The target is the FKBP-type PPIase domain of trigger factor from Natranaerobius thermophilus.

Target sequence: GDRLVIDFEGYVDGEPIEGGQAENHNIELGSNQFIPGFEEQLVGSKPGEEKEVKVTFPEDYQNEELKGKEATFNVKVKEIKKKNLL

Starting nanobody, numbered sequentially along its chain: QVQLVESGGGLVQPGGSLRLSCAASGFTFDNYAMTWVRQAPGKGPEWIATISFQGNTDYDDSTKGRFTISRDNAKNTLYLQMTSLKPEDTALYYCAKLKSMFPDHSLDAIDYRGPGTQVTVSS

This is the structural model for those sequences.
Amino acid sequence: GDRLVIDFEGYVDGEPIEGGQAENHNIELGSNQFIPGFEEQLVGSKPGEEKEVKVTFPEDYQNEELKGKEATFNVKVKEIKKKNLL
Amino acid sequence: QVQLVESGGGLVQPGGSLRLSCAASGFTFDNYAMTWVRQAPGKGPEWIATISFQGNTDYDDSTKGRFTISRDNAKNTLYLQMTSLKPEDTALYYCAKLKSMFPDHSLDAIDYRGPGTQVTVSS
Repeated sequence: GDRLVIDFEGYVDGEPIEGGQAENHNIELGSNQFIPGFEEQLVGSKPGEEKEVKVTFPEDYQNEELKGKEATFNVKVKEIKKKNLL
Repeated sequence: QVQLVESGGGLVQPGGSLRLSCAASGFTFDNYAMTWVRQAPGKGPEWIATISFQGNTDYDDSTKGRFTISRDNAKNTLYLQMTSLKPEDTALYYCAKLKSMFPDHSLDAIDYRGPGTQVTVSS
């Protein structure tokens, strides 16, 4: 899928998540490397677009502060890098 | 303060195996993606493998099937199991903490690196 460059800030219960922020983060849509539902909410985004992405951390995650919790990520899409077909 | 200390490197013959370890401290290990990077003499750094905060893995094509990244969050330790080693795998291997919980294969995503452990594959 397409590769995006994004900024993001994640929050649980109104508090910033440690490790939940980045600038100029490279993401490949469809990679399944993010929290379930995260990548899907970025499909069709355009450069400059700001989105609120809501996801829930898996219940079986070891981190007690995060498992089972809903997080809100404020995402800014900065670039879209199309995958070359030829 | 963030500390990453690699170990397990050494001299090994082609076809051999090594297991690298990286002891981490000074941050909430569980919350961050971790990466192995290597640098051969006279070459730039090369991304090898990344493991997300959830344990999802991804590998560079040249090492896929031969190298396995894993993490033990209870011990704050990152591992790289290397098998079928080749002379071209000779390099200084670095453990790296990424800036966030999500993987990014770009070297710009690295927040801290350890001093590295030398792997030398030679007959």

All structures and outcomes here are computed predictions about the binding interface, not measurements.

How does the variant with N31L, Y32K and D58K bind compared with the reference, initially the starting design? Binder N31 hydrogen-bonds to target N63 and the E18 backbone, Y32 rests on target E18 and G19, and D58 grazes target Q33. The variant is predicted to bind far more weakly. K32 and K58 form salt bridges with target E18 and E28, respectively, but L31 merely leans on E18. The new charge pairs may not repay the lost hydrogen bonds.

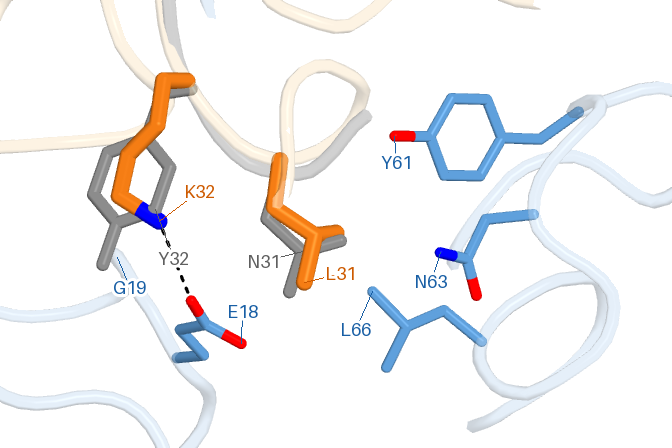
N31L and Y32K near target E18, G19 and N63, with old side chains gray, new ones orange and target residues blue. Each close-up shows one of several predicted models, with close polar atoms joined by dashes; a bond that most other predictions lack is treated as absent in the text.

How is the thermodynamic favourability of binding affected by N31P and S100K? Binder N31 links target E18 and N63, while S100 sits against target F8. Predicted favourability drops sharply. No reliable pose emerges, so contacts cannot explain why, though proline may distort the binder's CDR1 loop and lysine may crowd F8.

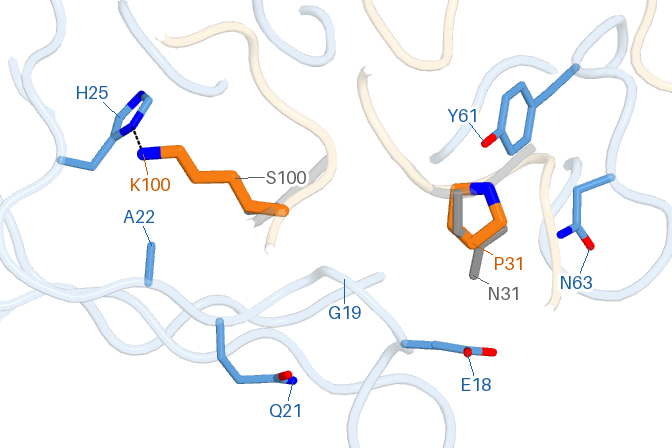
S100K and N31P with target E18, Q21, H25 and N63.

How do S52K and F102Y rate as edits to binding? Binder S52 brushes target Q33, and F102, in CDR3, nestles among target F8, F34, I35, F38 and F73. Very harmful, by prediction. K52 gains a hydrogen bond to the Q33 backbone, but Y102 meets only target F8, H25 and F34, and binder N56 loses its hydrogen bond. Tyrosine's hydroxyl plausibly suits this oily pocket poorly.

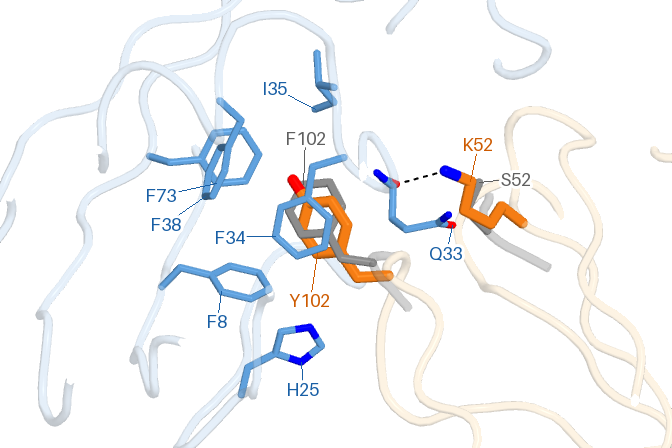
F102Y and S52K with target F8, Q33, F34, I35, F38 and F73.

Do Y32N, Q54F and K99S undermine what the reference does well? Binder Y32 lies against target E18 and G19, Q54 skims target F34, I35 and P58, and K99 just reaches target Q21. Yes, they severely undermine predicted binding. The variant cannot be placed with confidence, which leaves the cause open; losing the tyrosine's broad surface is one possibility.

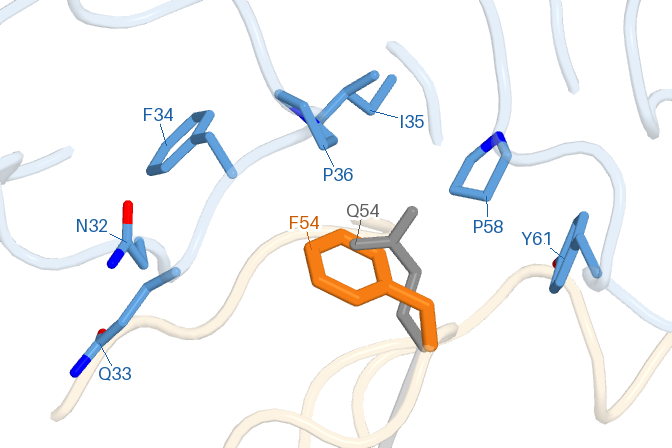
Q54F beside target F34, I35, P58 and Y61.

How tightly does a variant with Y32H and P103E hold the target? Binder Y32 covers target E18 and G19, while P103 touches target Q33 and hydrogen-bonds through its backbone to target H25. Modelled binding is weaker than the reference's. H32 and E103 add hydrogen bonds to E18 and Q33, yet H32 leaves G19 and binder D104 loses part of its hold on target N26. Proline's rigidity may help position its neighbour.

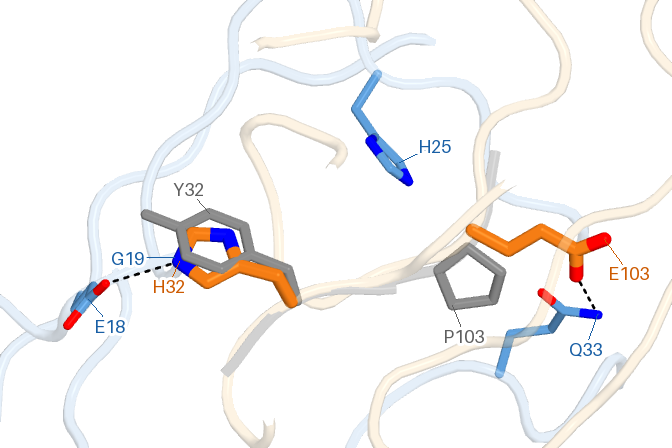
P103E and Y32H with target E18, G19, H25 and Q33.

What happens to the favourability of binding with F53L and D104Q? Binder F53 contacts target I35, F57 and Y61, and D104 hydrogen-bonds to both the backbone and side chain of target N26. Computed favourability goes down. L53 retains only Y61, while Q104 touches target H25 and N26 but keeps only the backbone bond. The longer glutamine may fit N26 less well, although this trial cannot separate the two edits.

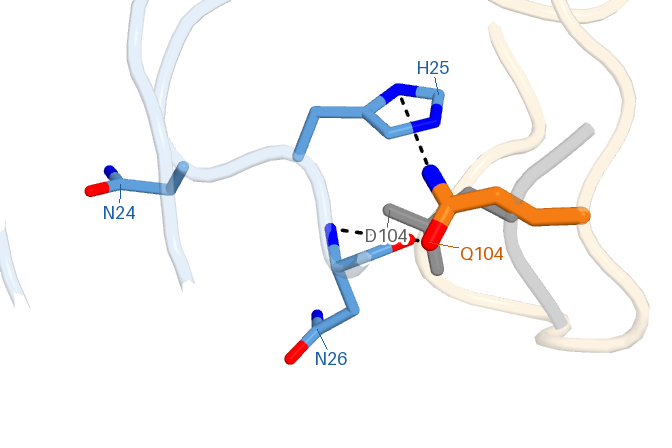
D104Q beside target N24, H25 and N26.

Are P103S and D104P helpful, harmful or neutral for binding? Binder P103 meets target H25 and Q33, and D104 grips target N26. They are expected to be very harmful. The pose is too uncertain to read, but shifting a proline along CDR3 could reshape the loop, and it removes aspartate's hydrogen-bonding group.

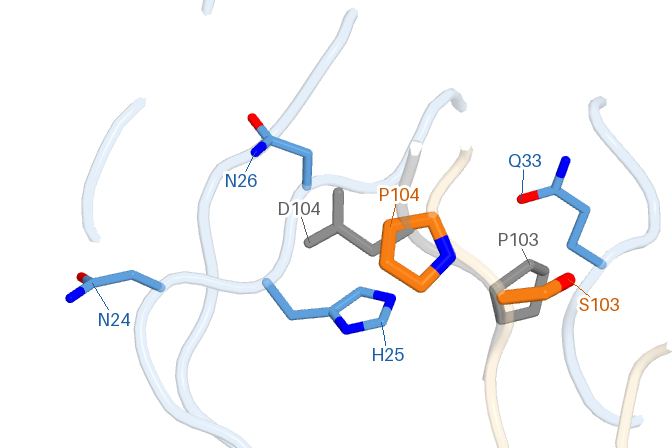
D104P and P103S with target H25, N26 and Q33.

Do T28K, S100T and D104P erode the reference's strengths? Binder T28 hydrogen-bonds to target E18, S100 touches target F8, and D104 bonds to target N26. Yes, predicted binding suffers. K28 forms a salt bridge with target E65 and T100 adds target A22, but P104 only rests on target H25, and binder P103 and N73 lose hydrogen bonds. The loosened hold on H25 and N26 probably outweighs the gains.

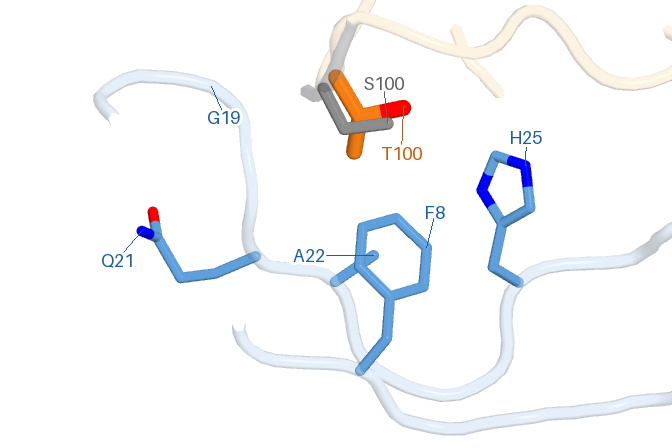
S100T near target F8, A22 and H25.

How does binding with S100I and D104L compare with the reference? Binder S100 abuts target F8, and D104 pairs with target N26. It is predicted to be much weaker. There is no dependable pose to inspect, but leucine cannot supply aspartate's hydrogen bonds, and isoleucine may be too bulky beside F8.

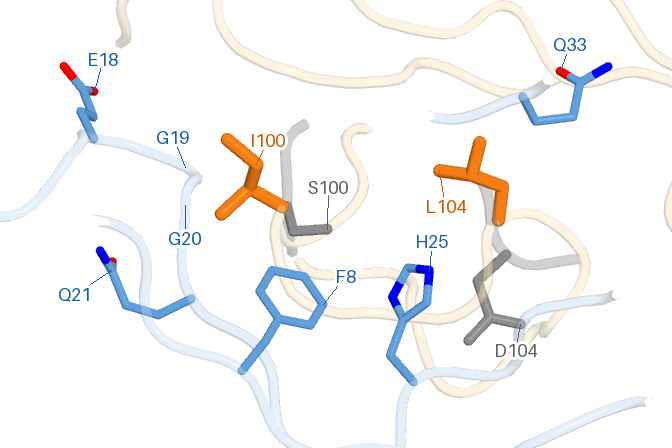
S100I and D104L, laid onto the earlier design's pose, with target F8, G19, H25 and Q33.

Do Q54F and D108E shift the thermodynamics of binding? Binder Q54 lightly touches target F34, I35 and P58, while D108 has no lasting target contact. Computed favourability is essentially unaffected, and the reference stays. F54 settles against target Y61, and E108 remains unengaged. An aromatic ring seems tolerated here without an evident benefit.

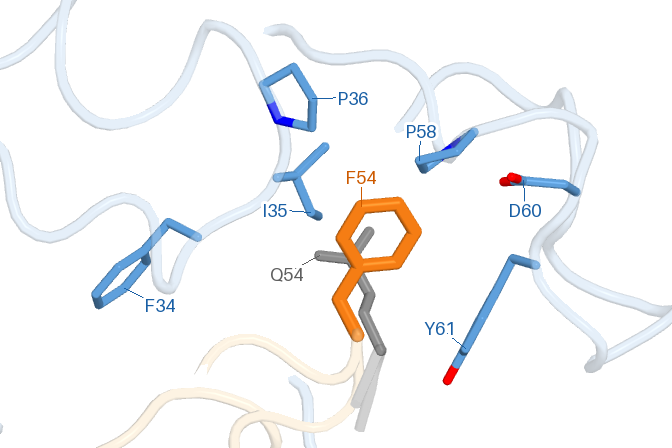
Q54F near target I35, P58, D60 and Y61.

How should Q54F, L98G and F102T be rated? Binder Q54 skirts target F34, I35 and P58, L98 makes no consistent contact, and F102 fills the target's hydrophobic pocket. Harmful to binding, the prediction suggests. F54 spreads over target F34, I35, P36 and Y61. T102 touches target H25 and F34 and bonds to the Q33 backbone, but is probably too short to replace the ring against F38 and F73.

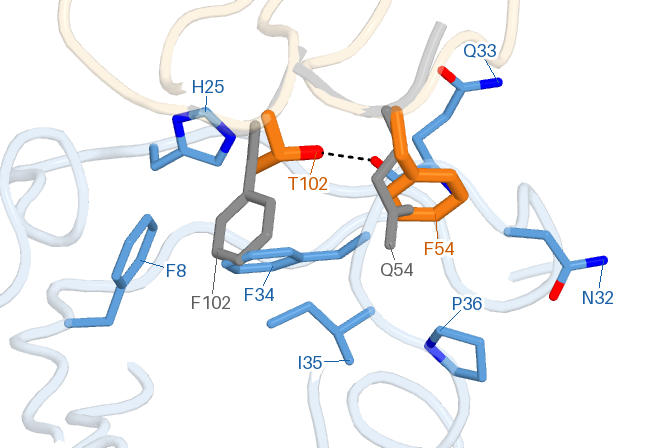
F102T and Q54F with target H25, Q33, F34, I35 and P36.

Do K99Q and S100Q compromise the reference's hold? Binder K99 grazes target Q21, and S100 lies against target F8. Yes, modelled binding is badly compromised. Q99 still grazes Q21, and Q100 keeps F8 while adding target A22, so the contacts do not explain the drop. Position 100 may simply favour a small side chain.

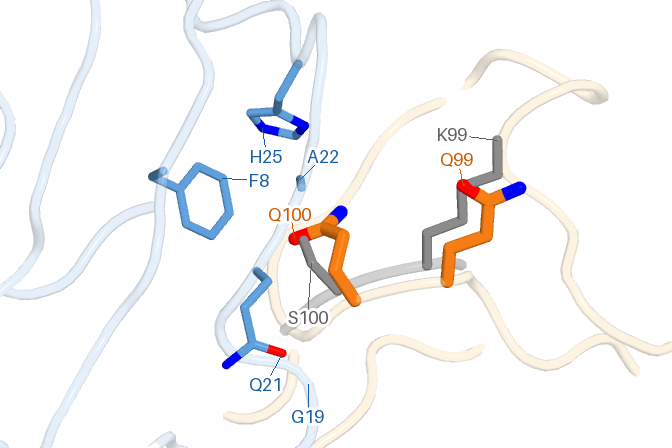
S100Q and K99Q with target F8, Q21 and A22.

How well does the nanobody bind with just Q54F and F102T? Binder Q54 has glancing contact with target F34, I35 and P58, and F102 occupies the pocket. It is predicted to bind far more weakly than the reference. F54 meets target Q33 and F34, T102 misses target I35, F38 and F73, and binder D104 loses a bond to target N26. Since Q54F is tolerated alongside D108E, the underfilled pocket is the likelier cause.

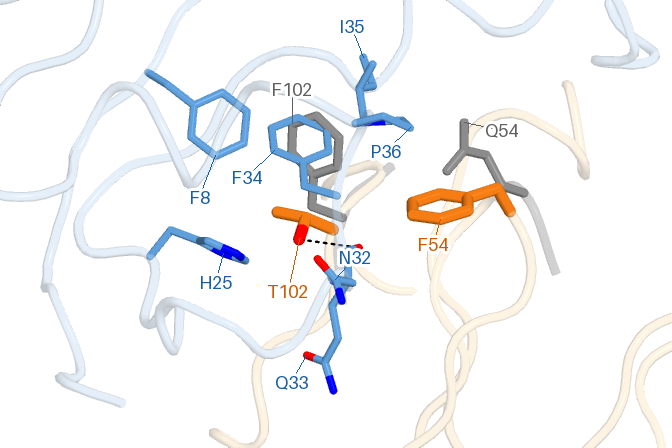
F102T and Q54F near target F8, H25, Q33 and F34.

How does the favourability of binding respond to D30T and S52N? Binder D30 hydrogen-bonds through its backbone to target Y61, and S52 scarcely reaches target Q33. Predicted favourability goes up, and both edits enter the new reference. T30 preserves the backbone bond, N52 bonds to both the backbone and side chain of Q33, and binder Q54 now touches target P58 and bonds to D60. Asparagine's extra polar reach plausibly helps, though neither edit is tested alone.

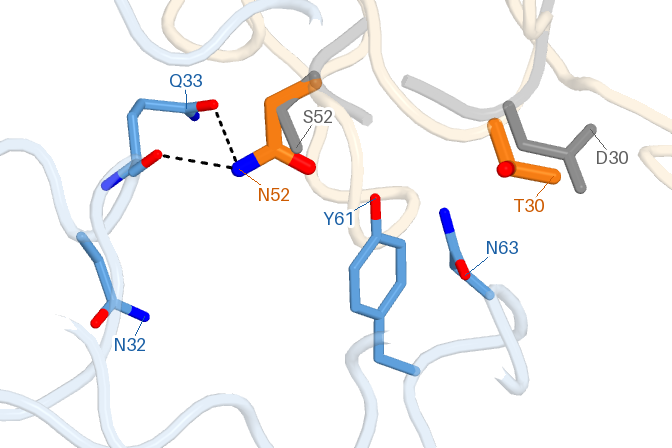
D30T and S52N with target Q33, Y61 and N63.

What is the verdict on N31R, N52L and Q54I? In this reference, binder N31 hydrogen-bonds to target E18, Y61 and N63, N52 to target Q33, and Q54 to target D60. The edits are predicted to harm binding. R31 keeps the E18 backbone bond and gains a salt bridge with target E65, but L52 and I54 merely rest on Q33 and Y61. Giving up the amides' hydrogen bonds probably costs more than the new contacts return.

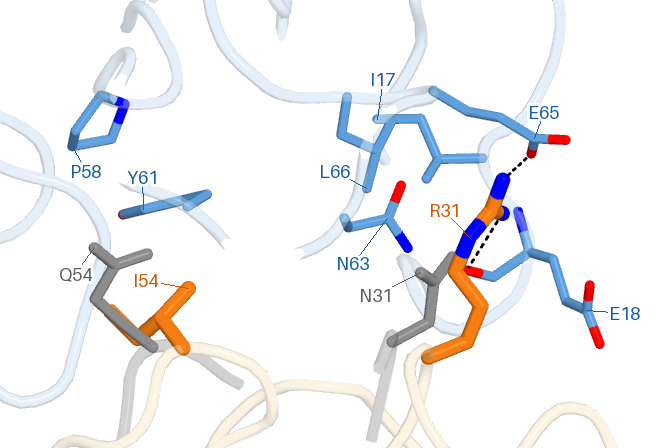
N31R and Q54I with target E18, Y61, E65 and L66.

Do F53V, N56R and D58S undercut what the reference achieves? In CDR2, binder F53 lies on target I35, F57 and Y61, N56 bonds to the backbone of target N32, and D58 brushes target Q33. No, predicted binding improves, and all three edits join the reference. V53 contacts target Y61 and Q62, while R56 bonds to the backbones of target S31 and N32 and lies along N32 and Q33. S58 stays peripheral, and binder T30 trades its Y61 bond for bonds to target N63. Arginine's reach and the resettled T30 may both contribute, but the credit cannot be divided.

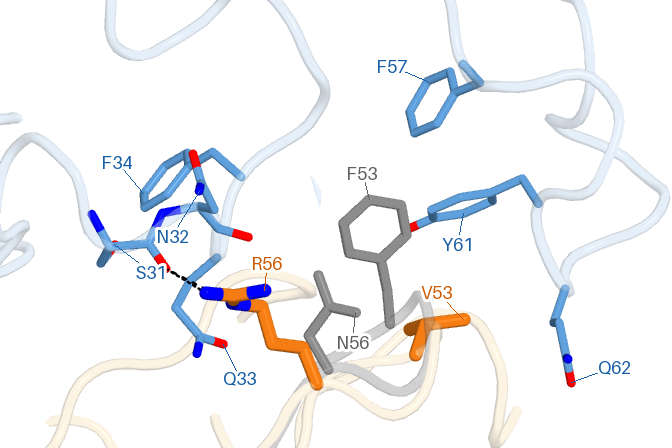
F53V and N56R with target S31, N32, Q33, Y61 and Q62.

How does a variant carrying T30G and D104P compare in binding? Binder T30 touches target Q62 and hydrogen-bonds to N63, while D104 touches target H25 and bonds to N26. It is expected to bind much more weakly than the reference. G30 only grazes target Y61, P104 keeps only H25, and binder Q54 loses its bonds to target D60 and Q62. The edits appear to loosen two polar anchors at once.

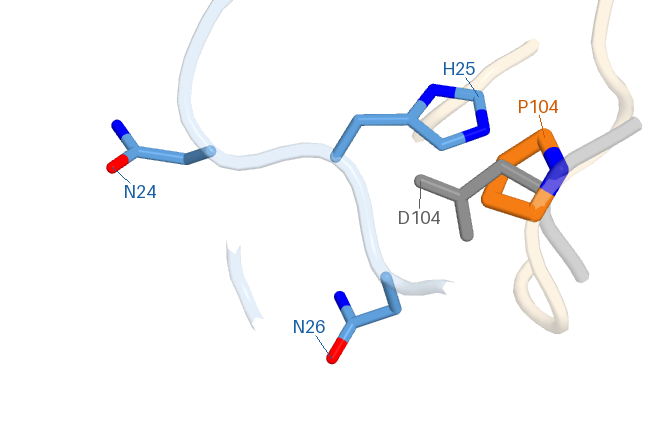
D104P beside target N24, H25 and N26.

What do Q54Y and D104N do to the thermodynamics of binding? Binder Q54 hydrogen-bonds to target D60 and the Q62 backbone, and D104 to target N26. Computed favourability falls steeply. Y54 lies on target I35, P58 and Y61 without those bonds, N104 touches only target H25, and binder T30 lets go of target N63. Asparagine is close to aspartate in size, so the lost N26 bonds suggest that the carboxylate itself matters.

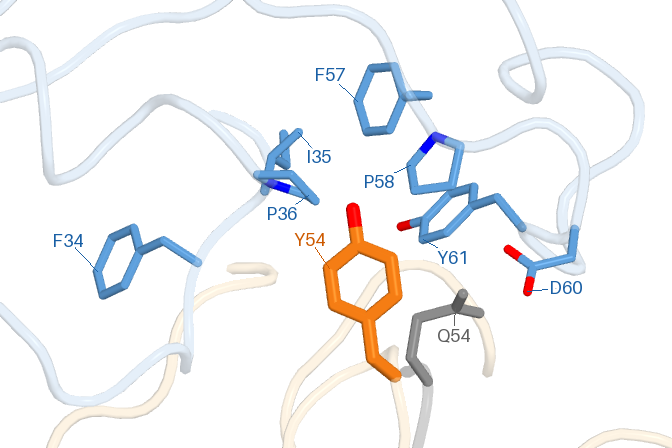
Q54Y near target I35, P58, D60 and Y61.

How do Y32K, S58H and P103Y rate for binding? Binder Y32 bonds to target E18 and covers G19, S58 skims target Q33, and P103 meets target H25 and Q33. Strongly harmful, according to the prediction. No trustworthy pose is available to show why, though losing both the CDR1 ring and the CDR3 proline could unsettle the two loops.

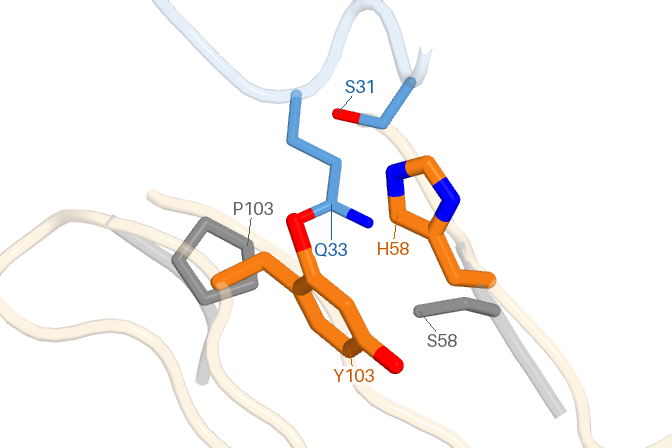
P103Y and S58H with target S31 and Q33.

Which design comes out best overall? It carries D30T, S52N, F53V, N56R and D58S, has a confidently modelled interface, and is predicted to bind better than the start.

Final sequence: QVQLVESGGGLVQPGGSLRLSCAASGFTFTNYAMTWVRQAPGKGPEWIATINVQGRTSYDDSTKGRFTISRDNAKNTLYLQMTSLKPEDTALYYCAKLKSMFPDHSLDAIDYRGPGTQVTVSS

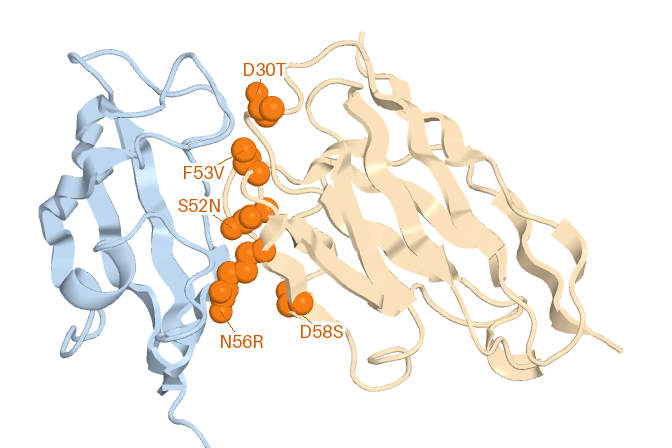
The whole final complex, with the target pale blue, the binder pale orange and side chains that differ from the start as orange spheres.

What does this target want from a binder? The predictions favour a hydrophobic centre surrounded by hydrogen bonds. In CDR3, that means phenylalanine at 102 against target F8, F34, I35 and F73, a small serine at 100, proline at 103, and aspartate at 104 to hold target N26. Binder M101, never edited, pairs backbones with target G19.

In CDR1, they favour polar T28, T30 and N31 with aromatic Y32, together engaging target E18, G19 and N63. In CDR2, they favour amides at 52 and 54 for target Q33, D60 and Q62, and accept valine at 53 alongside an arginine at 56 that reaches the backbone of target S31 and N32.

The predictions disfavour shrinking binder F102 or adding a hydroxyl to it, enlarging S100, replacing Y32, P103 or D104, and trading established hydrogen bonds for hydrophobic bulk or outlying salt bridges. Because every trial combines edits, these preferences for individual positions remain inferences.